Shaping a minibinder against an anticodon-binding domain

How do you cover a protein surface where aromatic rings and methionines lie close to charged side chains? A binder has to shield the greasy parts from water without leaving polar groups short of partners. That is the problem posed by our target, an aminoacyl-tRNA synthetase class I anticodon-binding domain-containing protein from Alphaproteobacteria.

Here is the target: MRDNLATLAEAGDWWTVCTAPLAPQITAAEVTTAAADLLPAGDLSADIWGDWTKAVAAETGAKGRGLFMPLRLALTGREKGPEIAPMLAFMGRDRIQARLRGETA

And here is the starting binder, three helices in 71 residues: SYEEYKREVYGGTPGERARRNRLYAQEFKEMRKADAEVRRNAPGGASRAEILRRIRARVDKLAIKYARLLA

Folding the sequences together gives this model.
Amino acid sequence: MRDNLATLAEAGDWWTVCTAPLAPQITAAEVTTAAADLLPAGDLSADIWGDWTKAVAAETGAKGRGLFMPLRLALTGREKGPEIAPMLAFMGRDRIQARLRGETA
Amino acid sequence: SYEEYKREVYGGTPGERARRNRLYAQEFKEMRKADAEVRRNAPGGASRAEILRRIRARVDKLAIKYARLLA
């Protein structure tokens, strides 16, 4: 059993990450602030992830772990867990942008 | 690369990751439905704490279901 999957004994934890206030962990403010500014307009489905992260990469020069880990930490406070893309619709735009800007939301 | 990052963080093959992603999306949809159902069915005057407790109970049951599917 992989550690992240085996430790989901905290049932409902990822729903809480999406729907309750969380203090973000900001490790690369230039990346996460750009992500907040570049969040696509319209519906926040998993489908926007590719274009969104490409736009952030183009704006910041970040790539690989230097791009994706700062986003995960800001949005979820965790280094591991479900992919972010399916969570976006459940977090909502205001929460996503606030967390990426370092604000508890 | 994004593919290398996904392999390091999530593990598994691309197909296994896609399956996990679909299961997580299904789980979140069920949790959203359960959350809405609890709020819709809450007795008038129910406290916020009571509503959240009922939501947590439903969400915990769903999380156990999906943990087994994801294992």

Every verdict on binding is a prediction from a modelled interface, with neither structures nor outcomes measured. Each trial makes replacements in the best binder so far, which we call the template, and is compared with it.

1. We begin with Tyr2→Thr and Tyr5→His in helix 1, and Phe28→Met in helix 2. The tyrosines cover target Trp49, Arg65, Phe68 and Met69, while the phenylalanine meets target Trp14, Met87 and Phe90. The combination appears to impair predicted binding. No reliable pose emerges, so we cannot tell which lost ring matters, and the template stays.

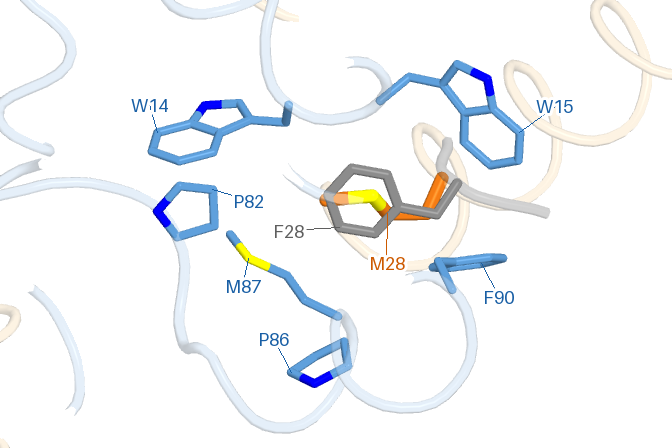
Phe28→Met, with the old side chain gray, the new one orange, and target residues including Trp14, Met87 and Phe90 blue. In every panel, a dashed line is a polar contact in that particular model; a bond that most other predictions lack is treated as absent in the text.

2. Next come Gly12→Tyr, at a loop position without steady target contact, and Asp35→Phe, where helix 2 rests against target Trp15. For this pair, the prediction is that binding worsens. The modelled complex is too uncertain to say why.

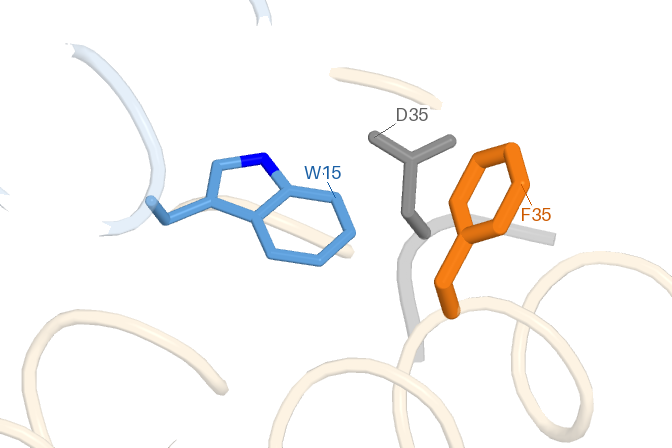
Asp35→Phe beside target Trp15.

3. Phe28→Tyr, Lys29→Ser and Arg32→Thr all fall in helix 2. The old residues share target Phe90, though the lysine only grazes it, and the arginine also reaches target Trp15. Expected effect on affinity: detrimental. The binder cannot be placed with confidence, leaving the cause open.

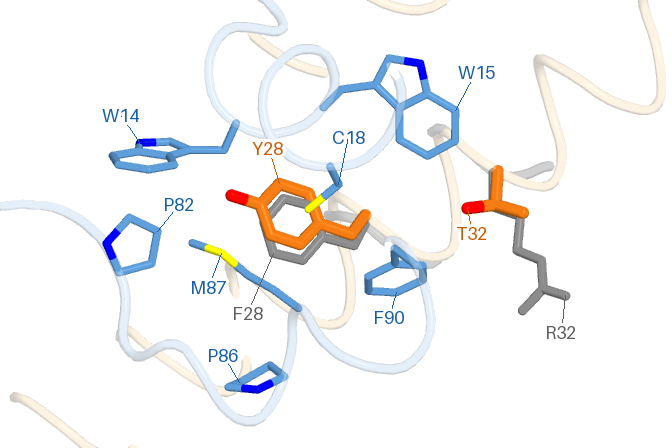
Phe28→Tyr and Arg32→Thr near target Trp14, Trp15, Met87 and Phe90.

4. Now take Tyr2→Phe, Met31→Leu and Arg32→Met. The tyrosine hydrogen-bonds to target Trp49, and the two helix 2 residues lie against target Trp15. These replacements appear to weaken modelled binding, and there is no dependable structure to interpret.

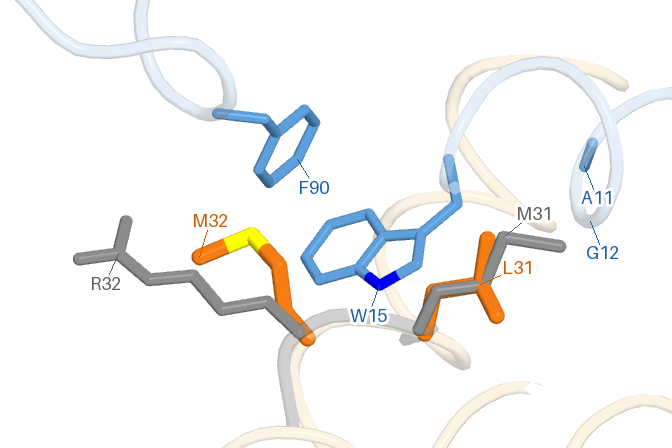
Arg32→Met and Met31→Leu with target Ala11, Gly12, Trp15 and Phe90.

5. Arg32→Met returns, with Val59→Tyr and Asp60→Ile in helix 3. The arginine and valine both touch target Trp15; the aspartate has no regular partner on the target. The computed consequence is that binding worsens. With no trustworthy pose to explain it, we move on, still using the starting template.

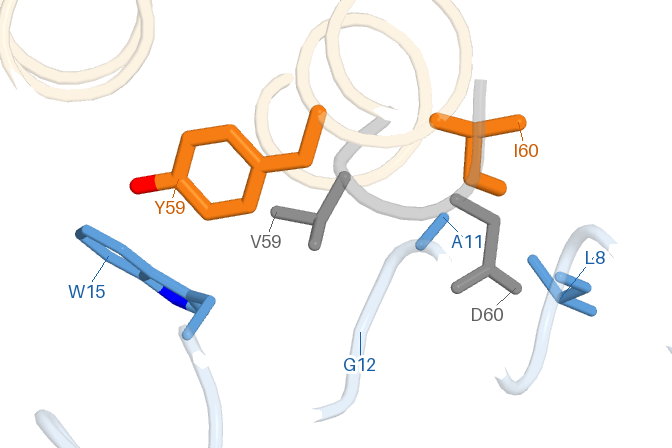
Val59→Tyr and Asp60→Ile near target Leu8, Ala11, Gly12 and Trp15.

6. Consider Tyr2→Asp with Phe28→Leu. The first removes a ring from target Trp49 and Phe68, the second from target Trp14, Met87 and Phe90. Predicted effect on affinity: strongly beneficial, and both enter the template. The aspartate keeps contact with target Phe68, and the leucine settles against target Pro86, Met87 and Phe90. Binder Tyr10 and Lys29 gain contacts with target Pro82 and Phe90, respectively. Smaller side chains may let the helices seat better, but we cannot divide the credit.

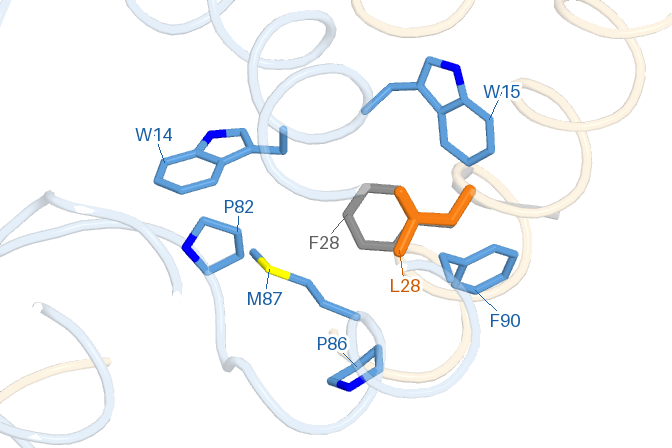
Phe28→Leu among target Trp14, Pro86, Met87 and Phe90.

7. Lys6→Tyr changes a helix 1 residue that only brushes target Glu83. It appears to improve predicted binding, and we carry it forward. The ring lies against target Phe68 and Glu83, with a hydrogen bond to target Trp49, while binder Tyr5 gains contact with target Gly64. Notice that binder Tyr2 once bonded to that same tryptophan. Tyrosine probably suits position 6 because it both buries surface and restores that polar link.

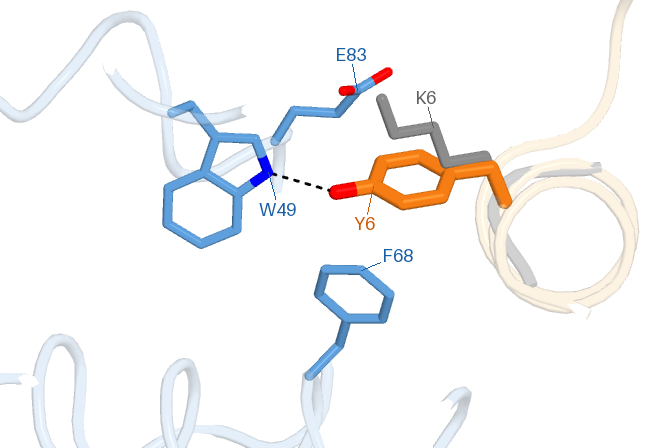
Lys6→Tyr with target Trp49, Phe68 and Glu83.

8. This trial combines Asn21→Arg in helix 2 with Ala63→Ile and Ile64→Asn in helix 3. The asparagine hydrogen-bonds to target Glu83 and touches Pro86; the alanine and isoleucine meet target Ala11 and Leu8, respectively. For this trio, modelled binding worsens sharply. The arginine forms a salt bridge with target Glu83, but the new isoleucine moves to target Gly12, and position 64 loses its hold. An exposed charge pair may not repay disturbed hydrophobic packing.

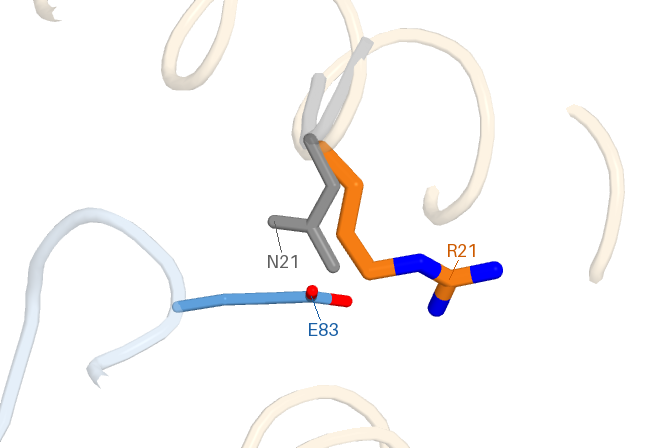
Asn21→Arg beside target Glu83, with the old binder laid onto the new pose.

9. At the binder's amino terminus we have Ser1→His and Tyr5→Leu. The serine skims target Gly64, and the tyrosine spans target Gly64, Arg65 and Phe68. Expected effect on affinity: strongly detrimental. The histidine finds no lasting partner, the leucine misses target Arg65, and the salt bridge from binder Arg56 to target Asp13 disappears. Leucine may cover this patch less well than a broad ring, though neither replacement is tested alone.

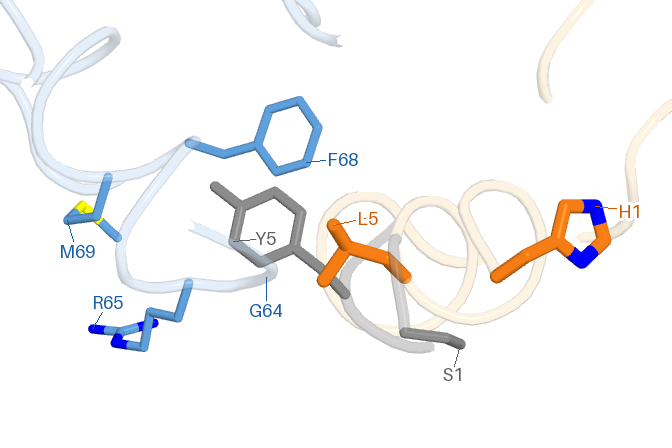
Tyr5→Leu and Ser1→His with target Gly64, Arg65, Phe68 and Met69.

10. Along helix 2 come Tyr24→Phe, Glu27→Tyr and Met31→Ala. The old tyrosine touches target Trp14, Pro82 and Pro86, the glutamate has no steady contact, and the methionine meets target Trp15. Together they appear to improve computed binding, and all three join the template. The phenylalanine adds target Met87, the new tyrosine hydrogen-bonds to the backbone of target Gly12, and the alanine still touches target Trp15. Removing a hydroxyl from greasy surroundings could help, as could the new bond.

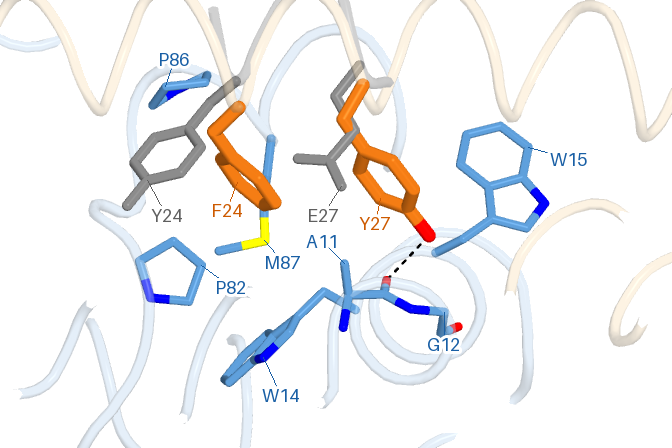
Tyr24→Phe and Glu27→Tyr near target Gly12, Trp14, Pro82, Pro86 and Met87.

11. Tyr66→Glu puts a charge on helix 3, where the ring makes only glancing contact with target Leu8. The predicted consequence is that binding worsens. The glutamate makes no stable contact, the binder shifts, and its Val59 leaves target Trp15 as other contacts form. Perhaps the tyrosine helps position the helix; its own contacts explain little.

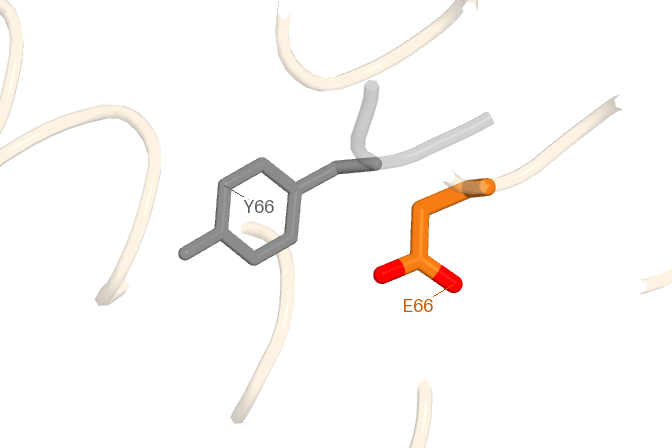
Tyr66→Glu, with the old binder overlaid on the new pose and no target residue near enough to draw.

12. Ala63→Trp exchanges a methyl group facing target Ala11 for an indole. Modelled effect on affinity: detrimental. The tryptophan meets target Leu5 instead, and binder Ile55 takes over from Val59 against target Trp15. Binder Arg48 gains a hydrogen bond to target Thr19, but the added bulk probably pushes helix 3 into a less favorable position.

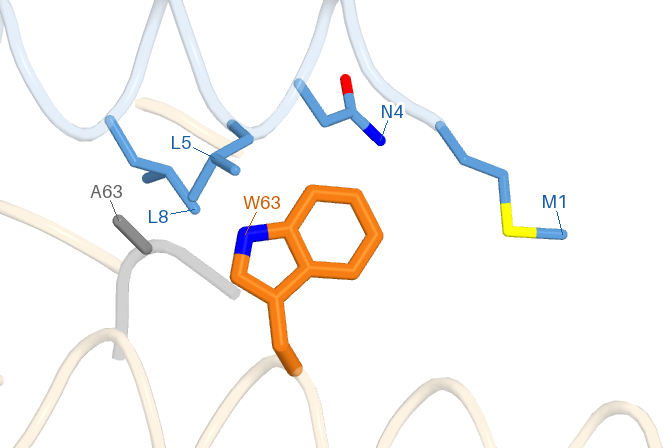
Ala63→Trp near target Met1, Asn4, Leu5 and Leu8, with the old binder superimposed on the new pose.

13. Now we try Ala31→Pro, Val59→Ile and Ala63→Phe. The first two positions touch target Trp15, the third target Ala11. This set appears to impair predicted binding severely. The phenylalanine spreads over target Leu8, Ala9, Ala11 and Gly12, yet target Trp15 loses its packing with binder Arg32 and its hydrogen bond to binder Asp35. Proline, lacking a backbone amide hydrogen, may distort helix 2, and bulk at position 63 may add to the cost.

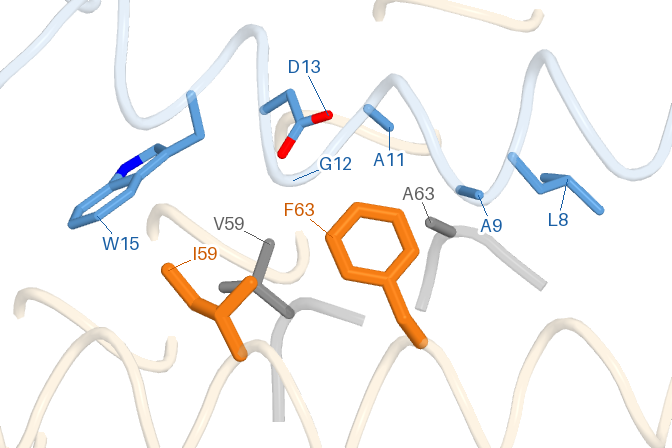
Ala63→Phe and Val59→Ile with target Leu8, Ala9, Ala11, Gly12 and Trp15.

14. Take Asp2→Asn, Phe24→Pro and Leu28→Phe. The aspartate now hydrogen-bonds to the backbone of target Gly64, and the other two share target Pro86 and Met87. Here the computed result is that binding worsens greatly. The asparagine keeps the bond, and the restored ring at 28 makes broad contact, but the proline no longer engages the target. Losing the ring at 24, perhaps with a distorted helix, is a plausible cause.

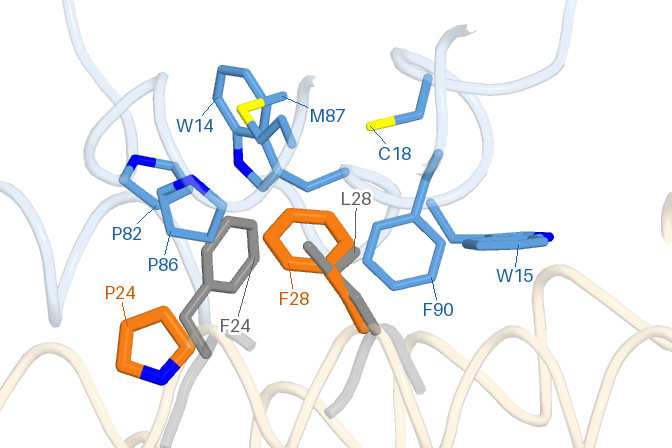
Leu28→Phe and Phe24→Pro among target Trp14, Trp15, Pro86, Met87 and Phe90.

15. Tyr10→Arg alters a helix 1 residue that hydrogen-bonds to target Arg72 and leans on target Pro82 and Glu83. Predicted effect on affinity: detrimental. The arginine bonds to the backbone of target Gly81 instead. Although binder Arg17 pairs with target Glu83, binder Asp2 and Tyr6 lose their hydrogen bonds to the target, suggesting that the ring at 10 steadies the whole helix.

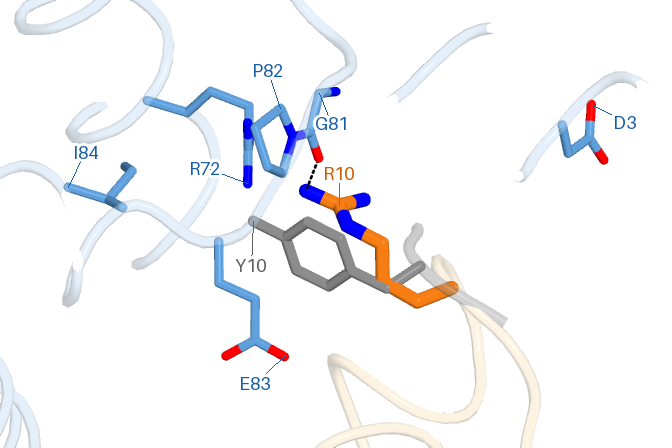
Tyr10→Arg near target Arg72, Gly81, Pro82 and Glu83.

16. With Tyr6→Arg and Arg32→Leu, we replace the partner of target Trp49, Phe68 and Glu83, and a side chain lying across target Trp15 and Phe90. The pair appears to weaken modelled binding. The leucine preserves both contacts, while the new arginine forms a salt bridge with target Glu83 but misses Trp49 and Phe68. That trade at position 6 is the likelier cause.

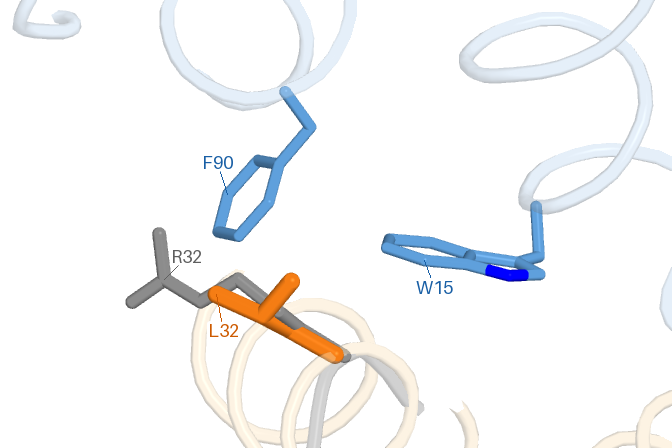
Arg32→Leu beside target Trp15 and Phe90.

17. Tyr6→Asn and Asp35→Leu replace the hydrogen-bond partners of target Trp49 and Trp15, respectively. For these two, the prediction is that binding worsens markedly. Losing both bonds could matter, but the pose is too uncertain to show it, and the template stands.

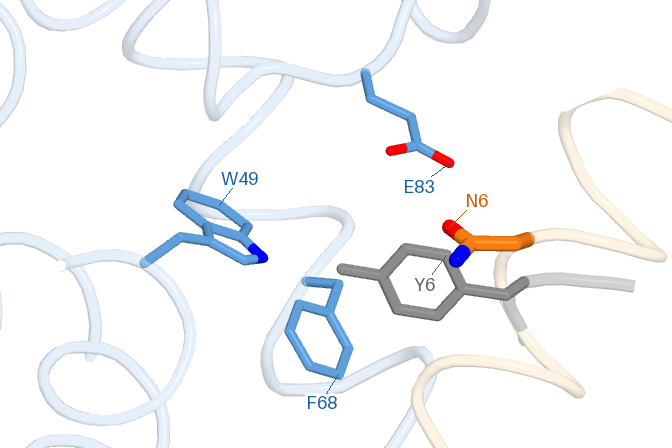
Tyr6→Asn with target Trp49, Phe68 and Glu83.

The best design overall is therefore the template from trial 10, carrying Tyr2→Asp, Lys6→Tyr, Tyr24→Phe, Glu27→Tyr, Phe28→Leu and Met31→Ala. It is predicted to bind far better than the start, through a confidently modelled interface.

Here is its sequence: SDEEYYREVYGGTPGERARRNRLFAQYLKEARKADAEVRRNAPGGASRAEILRRIRARVDKLAIKYARLLA

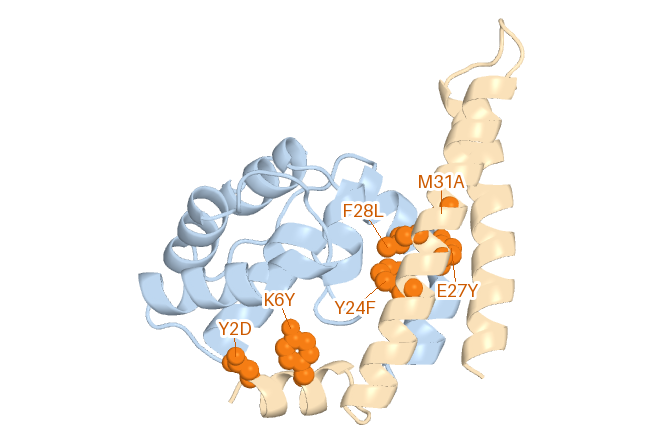
The whole final complex, with the target pale blue, the binder pale orange, and side chains that differ from the start as orange spheres.

So what does this target want? On binder helix 1, the predictions favor tyrosines at 5, 6 and 10, covering the surface from target Phe68 to Glu83. The clearest evidence is for 6 and 10, each changed alone, which combine ring packing with hydrogen bonds to target Trp49 and Arg72. A small polar aspartate at 2 reaches the target backbone.

On helix 2, they favor hydrophobic Phe24 and Leu28 against target Pro86 and Met87, with binder Asn21 and Tyr27 supplying hydrogen bonds. Binder Ala31, Arg32 and Asp35, joined by Val59, surround target Trp15. These preferences come from grouped replacements, so they are less certain individually. On helix 3, the predictions favor a small alanine at 63 and keeping tyrosine at 66.

They argue against bulk at 63, proline within helix 2, and giving up the rings at 5, 6 and 10. They also show that a new salt bridge to target Glu83 is no assurance of better predicted binding when packing is lost elsewhere.